The target is a FeoA family protein from Paracoccaceae.

Target sequence: MSPHFQPLALSPTGASVAVAALIGGREMQRRMTELGIVVGRELRVIRGGSAGPLVVAVGETRLALGQELSRKILVTIAP

Starting binder sequence: SEESFKNFGVDFSKLSDEDLKELVRVVRRMIKKYPGEESKWYRKFLRAILKELKRRGFSEEELKLQ

Modelled complex:
Amino acid sequence: MSPHFQPLALSPTGASVAVAALIGGREMQRRMTELGIVVGRELRVIRGGSAGPLVVAVGETRLALGQELSRKILVTIAP
Amino acid sequence: SEESFKNFGVDFSKLSDEDLKELVRVVRRMIKKYPGEESKWYRKFLRAILKELKRRGFSEEELKLQ
């Protein structure tokens, strides 16, 4: 059964998701890696992006992500 | 491949046919919804996925149906 892929930008508040791909090239990959956002990493959506930047928890760190960047992070939804 | 991992963080050769086909569908929707400069990266991602599917023997016609 295939995982369900979607942009992180569409994830609702409270969702737990896993990073599936980073669609922004090597510079984006480098920057996201420094923040712990790599393929396979679990993120928890603290606040969905409906009214501003999307906020995620990466371990103990919280990050605010703009809409365009959040669209370039593809995730799978944990079952 | 080494190039897909460096560009996108994922090795497409390790994904199933169904995963790759789902990614094609997702990315095509993103290209439609966000045209312009943003879609430059979506098209690069799509091109790389389609290249891997072609390597596996899927025809251009089959890939257009995704």

All structures and effects on binding described here are predictions from a model, and none has been measured.

Trial 1 replaces K with D at binder position 6 and E with L at 18. The K6 backbone hydrogen-bonds to target Q29, and E18 grazes target S2. If we introduce both, we expect steady binding, and the starting design remains the parent. D6 forms a salt bridge with target R26 and L18 makes no lasting contact, so the new charge pair brings no evident net gain.

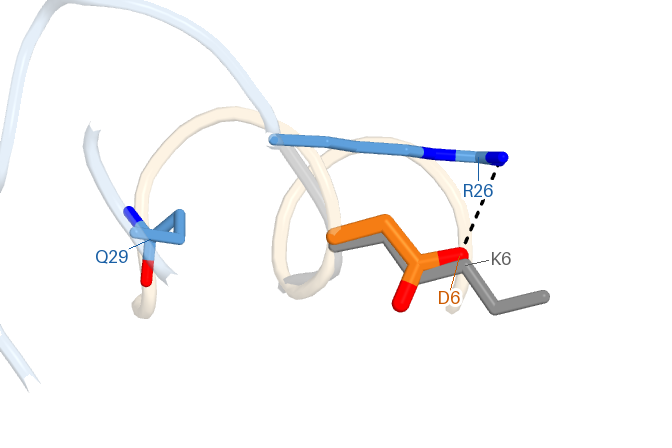
K to D at position 6 beside target R26 and Q29, with the old side chain gray, the new one orange and target residues blue. The close-ups each come from a single predicted structure, whose polar contacts are dashed; the discussion ignores those that don't recur across predictions.

Trial 2 changes K to E at position 6 and W to D at 41, where the tryptophan lies against target I23, G24 and G25. The variant is predicted to bind more avidly and becomes the parent. E6 pairs with target R26 and keeps the backbone bond to Q29. D41 touches target G24 and forms a salt bridge with K72, which binder Y42 now also contacts. Acids plausibly suit these basic residues, though neither replacement is tested alone.

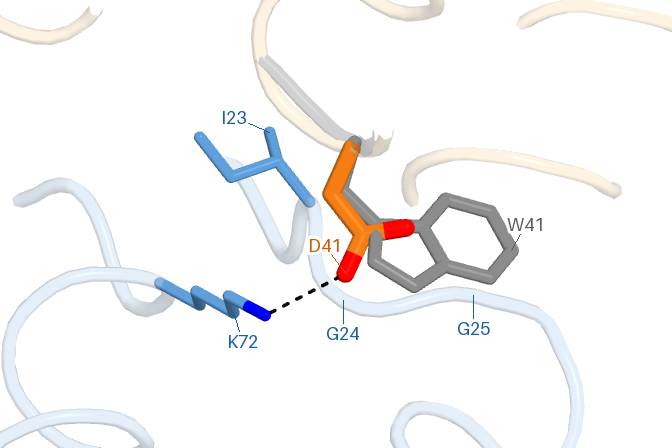
W to D at position 41, with target I23, G24, G25 and K72.

Trial 3 changes G to N at position 9, E to R at 22 and E to L at 38. G9 bonds through its backbone to target Q29, while E22 contacts target H4 and F5. E38 forms a salt bridge with target R71, despite lying against the acidic E68. Predicted affinity is severely compromised, and the parent stays. N9 reaches target L22 and V39, R22 touches S2 and F5, and L38 rests on R71 and K72. Leucine cannot pair with arginine's charge, and the bridge from E6 to target R26 also disappears, so several losses may contribute.

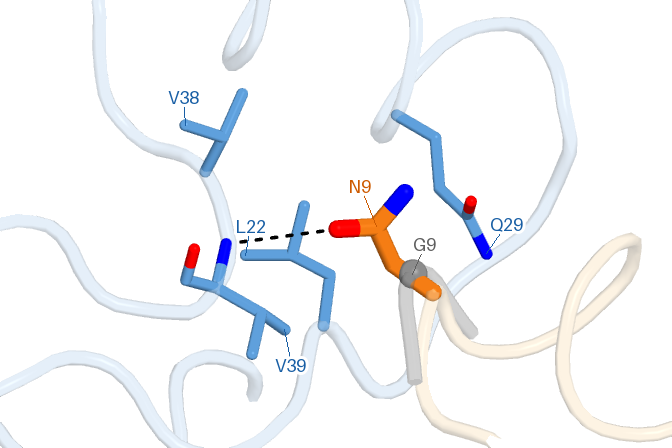
G to N at position 9, with target L22, Q29, V38 and V39.

Trial 4 changes E to R at position 38, the partner of target R71, and F to R at 45, which covers target A21, I23 and L74. The modelled variant binds far less favorably and is dropped. No reliable arrangement of the complex emerges, but placing positive charges beside R71 and on a hydrophobic patch could both be costly.

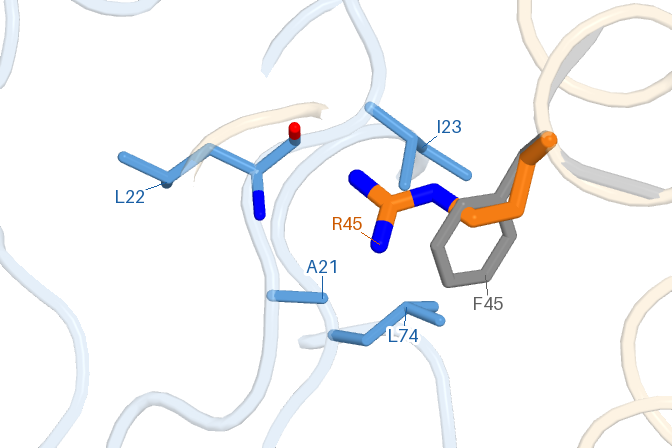
F to R at position 45, overlaid on the parent's pose, with target A21, L22, I23 and L74.

Trial 5 changes F to L at position 5, E to D at 22 and E to A at 38. Binder F5 brushes target Q29, E22 contacts target H4 and F5, and E38 pairs with R71. The change is predicted to hurt binding greatly and is not kept. L5 still brushes Q29, D22 touches only target F5, and A38 leaves the interface. Binder M30 also loses target R71, making reduced engagement of that arginine a plausible cause.

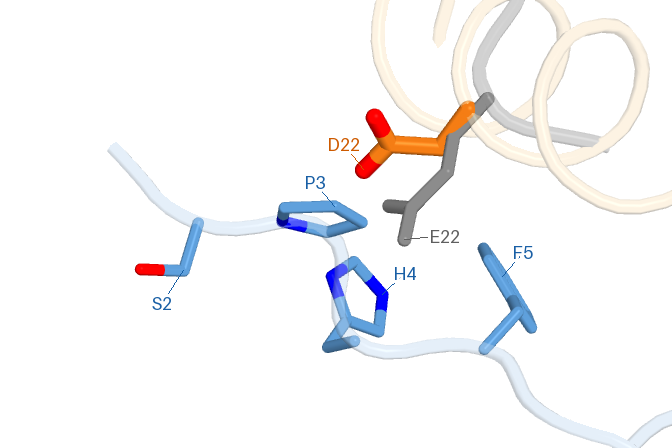
E to D at position 22, with target S2, P3, H4 and F5.

Trial 6 changes E to D at position 6, which contacts target R26 and Q29, and Y to D at 34, which rests on target R71. This is a major setback for predicted binding, and the parent stands. D6 only skims its partners, D34 has no stable contact, and binder M30 slips off R71. A short acid apparently cannot replace the broad surface that tyrosine offers the arginine, although position 6 may contribute.

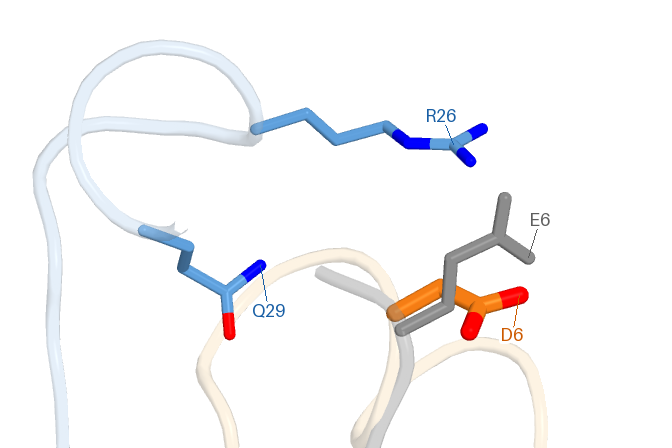
E to D at position 6, with target R26 and Q29.

Trial 7 changes E to N at position 22, E to P at 38 and Y to K at 42. These residues contact target H4 and F5, E68 and R71, and I23 and K72, respectively. With these replacements we expect much looser binding, so none is retained. N22 keeps only target F5, K42 keeps only I23, and P38 disengages. Binder E37 takes over the bridge to R71, evidently without compensating. Proline may disturb the helix, and lysine is a poor neighbor for target K72.

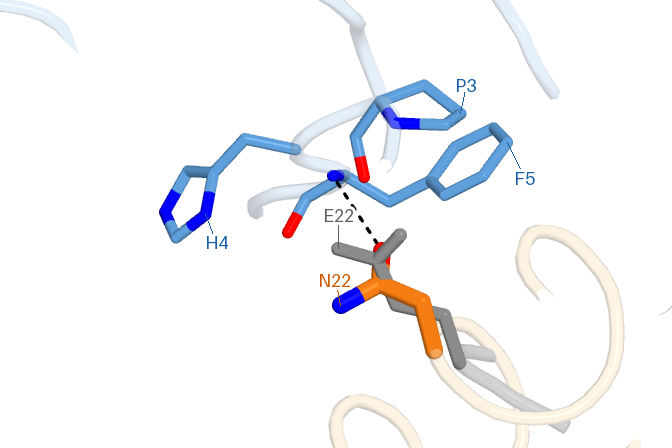
E to N at position 22, with target P3, H4 and F5.

Trial 8 changes E to R at position 38, opposite target R71, and F to L at 45, over target A21, I23 and L74. The variant is expected to bind far less avidly and is discarded. Again the model finds no dependable pose. Keeping position 45 hydrophobic is not enough, which casts suspicion on the charge reversal shared with trial 4, though both trials also remove the phenyl ring.

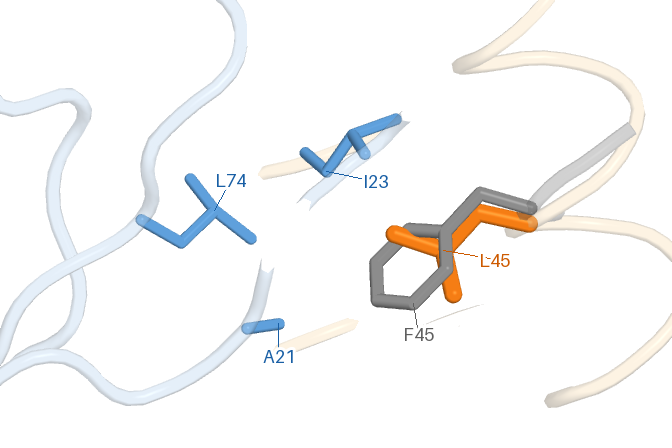
F to L at position 45, with target A21, I23 and L74.

Trial 9 changes E to R at position 6, E to A at 22 and M to L at 30. E6 pairs with target R26, E22 contacts H4 and F5, and M30 lies on P7 and R71. Predicted affinity is conserved, and the parent is unchanged. R6 sits against target R26 despite their like charges, A22 touches P3 and F5, and L30 preserves methionine's contacts. The salt bridge at position 6 therefore seems dispensable.

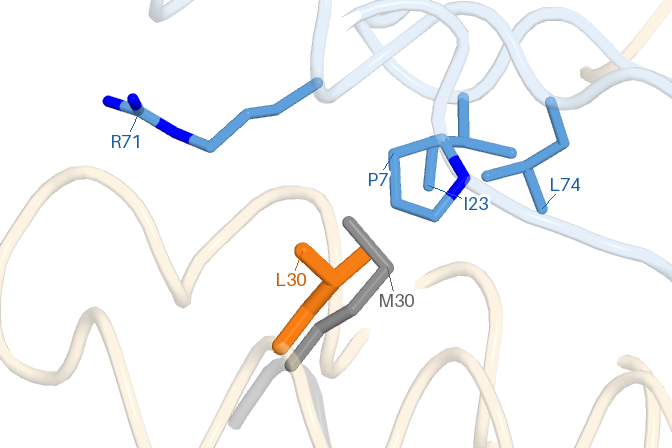
M to L at position 30, with target P7, I23, R71 and L74.

Trial 10 changes N to R at position 7, L to G at 23 and D to N at 41. N7 hydrogen-bonds to target R26, L23 rests on target F5, and D41 pairs with K72. In the predicted complex the variant binds less favorably, and it is set aside. R7 and G23 make only glancing contacts, while N41 trades the salt bridge for a hydrogen bond. Lost packing, a weaker charge interaction and glycine's poor fit in a helix could each matter.

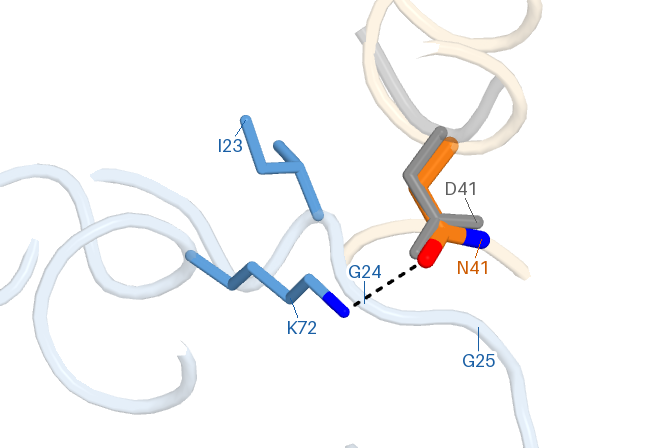
D to N at position 41, with target I23, G24, G25 and K72.

Trial 11 changes E to A at position 6, F to K at 8 and Y to W at 42. E6 contacts target R26 and Q29, and Y42 touches I23 and K72. F8 lies on target I23 and makes backbone hydrogen bonds with L22 and Q29. The change is predicted to hurt binding badly and is not adopted. A6 and W42 touch target I23, but K8 only skims Q29 and V39. Losing the ring and backbone pairing at position 8 probably loosens this edge of the interface.

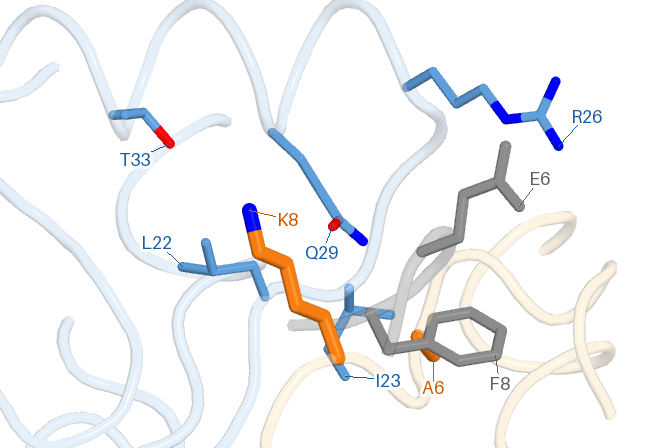
F to K at position 8 and E to A at 6, with target L22, I23, R26, Q29 and T33.

Trial 12 changes N to Y at position 7, L to Y at 23 and E to Q at 38, whose partners include target R26, F5 and R71, respectively. This is expected to be a large setback for binding, and the parent remains. Y7 rests on target R26, and Y23 extends from F5 to A20, A21 and L74, bonding to the A20 backbone. Q38 scarcely reaches R71, which binder M30 also loses. The missing charge may outweigh the added packing, though either tyrosine could carry its own cost.

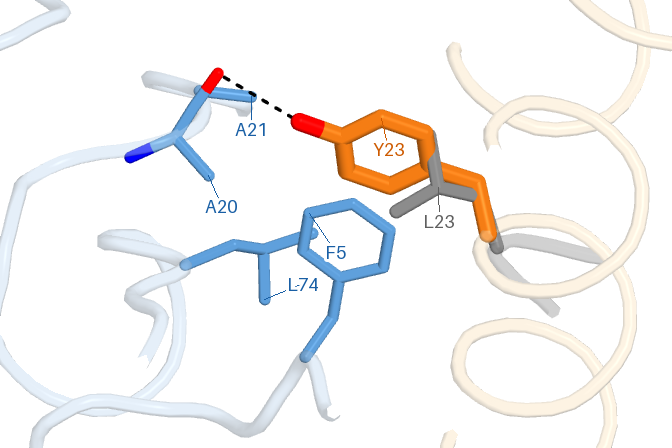
L to Y at position 23, with target F5, A20, A21 and L74.

Trial 13 changes F to Y at position 8, D to S at 19 and S to T at 59. F8 contacts target L22, I23 and Q29, D19 touches target F5, and S59 has no steady partner. We expect binding to hold steady, and the parent is retained. Y8 preserves the L22 backbone bond and I23 packing, S19 still touches target F5, and T59 stays clear. Backbone bonds from binder positions 6, 8 and 9 to target Q29 vanish, suggesting that they matter little.

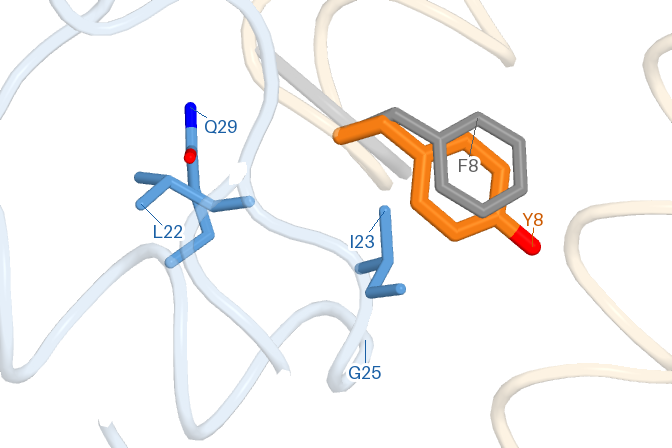
F to Y at position 8, with target L22, I23, G25 and Q29.

Trial 14 changes E to A at position 22, beside target H4 and F5, and E to Y at 38, beside target E68 and R71. The variant is predicted to bind less avidly and is not carried forward. A22 keeps target F5, but Y38 finds no stable partner, and binder M30 and Y42 lose target R71 and K72, respectively. Since A22 is tolerated in trial 9, position 38 is the likelier cause.

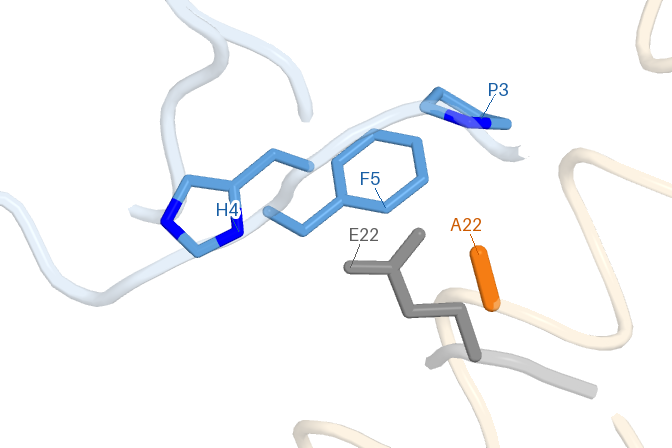
E to A at position 22, with target P3, H4 and F5.

Trial 15 changes E to Q at position 6, the partner of target R26 and Q29, and E to A at 22, next to H4 and F5. Computed affinity is conserved, leaving the parent in place. Q6 only brushes its partners, and A22 rests on target F5. Neither glutamate appears essential, which strengthens the case against Y38 in trial 14.

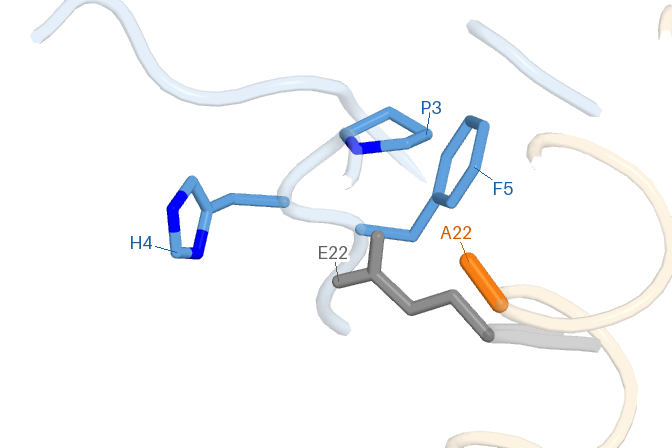
E to A at position 22, with target P3, H4 and F5.

Trial 16 changes E to A at position 22, L to F at 23 and M to L at 30. E22 contacts target H4 and F5, L23 touches only F5, and M30 lies on P7 and R71. The modelled variant binds more favorably and becomes the parent. A22 touches target P3 and F5, L30 keeps P7 and R71, and F23 spans F5, A20, A21 and L74. Because A22 and L30 appear in the neutral trial 9, wider hydrophobic coverage by F23 is the likeliest explanation, although it is never tested alone.

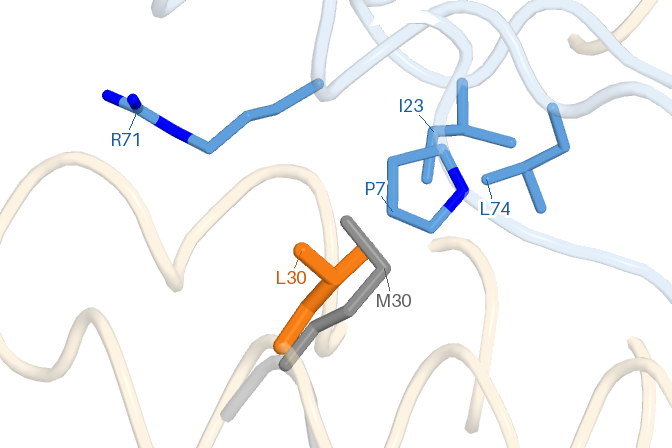
M to L at position 30, with target P7, I23, R71 and L74.

Trial 17 changes F to L at position 5, A to M at 22 and F to W at 45. The binder F5 backbone bonds to target Q29, A22 touches target P3 and F5, and F45 covers A21, I23 and L74. The change is predicted to hurt binding greatly and is dropped. L5 disengages, M22 adds target H4, and W45 keeps the same partners, while binder F8 loses its backbone bond to target L22. The bulkier tryptophan may displace the binder, but the contacts do not single out a cause.

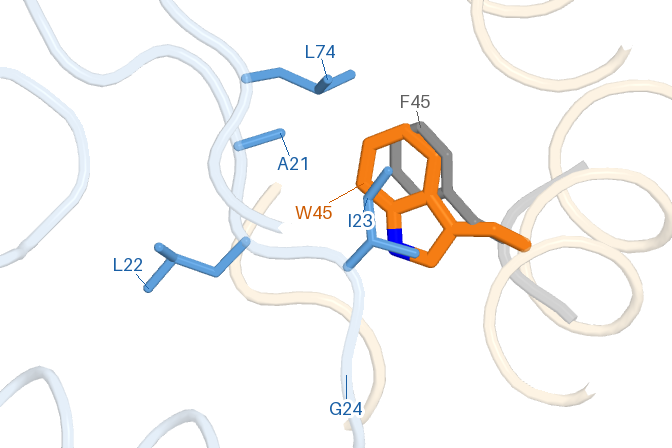
F to W at position 45, with target A21, L22, I23, G24 and L74.

Trial 18 changes F to M at position 8, R to Q at 29 and Y to F at 42. F8 contacts target L22 and I23, R29 grazes target F5, and Y42 touches I23 and K72. This is a setback for computed binding, and the parent stands. M8 bonds to target Q29 but gives up L22 and I23, and the new glutamine makes no lasting contact. F42 adds target R71 as binder L30 loses it. As in trial 11, removing the ring at position 8 is a plausible cause.

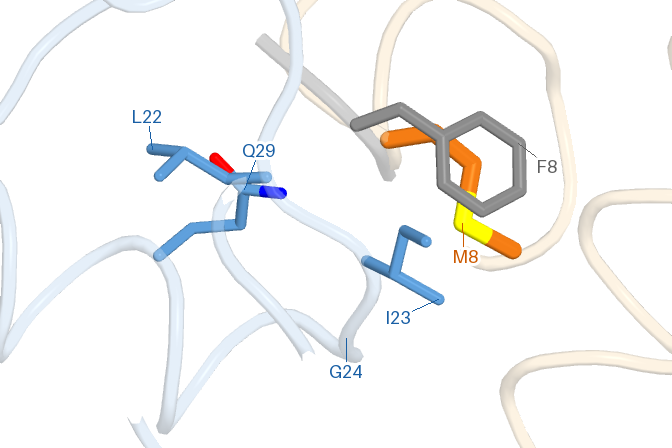
F to M at position 8, with target L22, I23, G24 and Q29.

The best design is that of trial 16, predicted to bind far better than the start and with a confidently modelled interface. It carries K to E at position 6, E to A at 22, L to F at 23, M to L at 30 and W to D at 41.

Final binder sequence: SEESFENFGVDFSKLSDEDLKAFVRVVRRLIKKYPGEESKDYRKFLRAILKELKRRGFSEEELKLQ

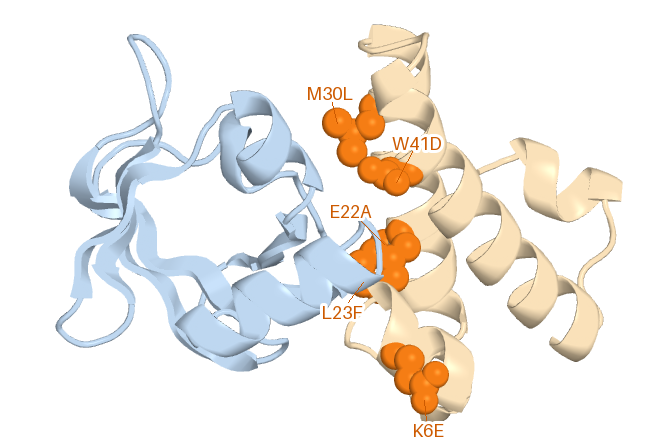
The final complex, with the target pale blue, the binder pale orange and side chains that differ from the start as orange spheres.

The predictions favor a binder that covers the target's hydrophobic surface at F5, A20, A21, I23 and L74 with phenylalanines at positions 23 and 45. Position 8 suits F or Y, lying on target I23 while its backbone pairs with L22. Beside this surface, the favored residues are E38 for target R71 and D41 for K72, supported by M or L at position 30 and tyrosines at 34 and 42. Positions 6, 19 and 22 are more permissive. The changes to avoid are loss of the glutamate at 38, loss of the ring at 8 or 34, glycine at 23 and replacement of F45. Each accompanies weaker predicted binding, though always alongside other replacements.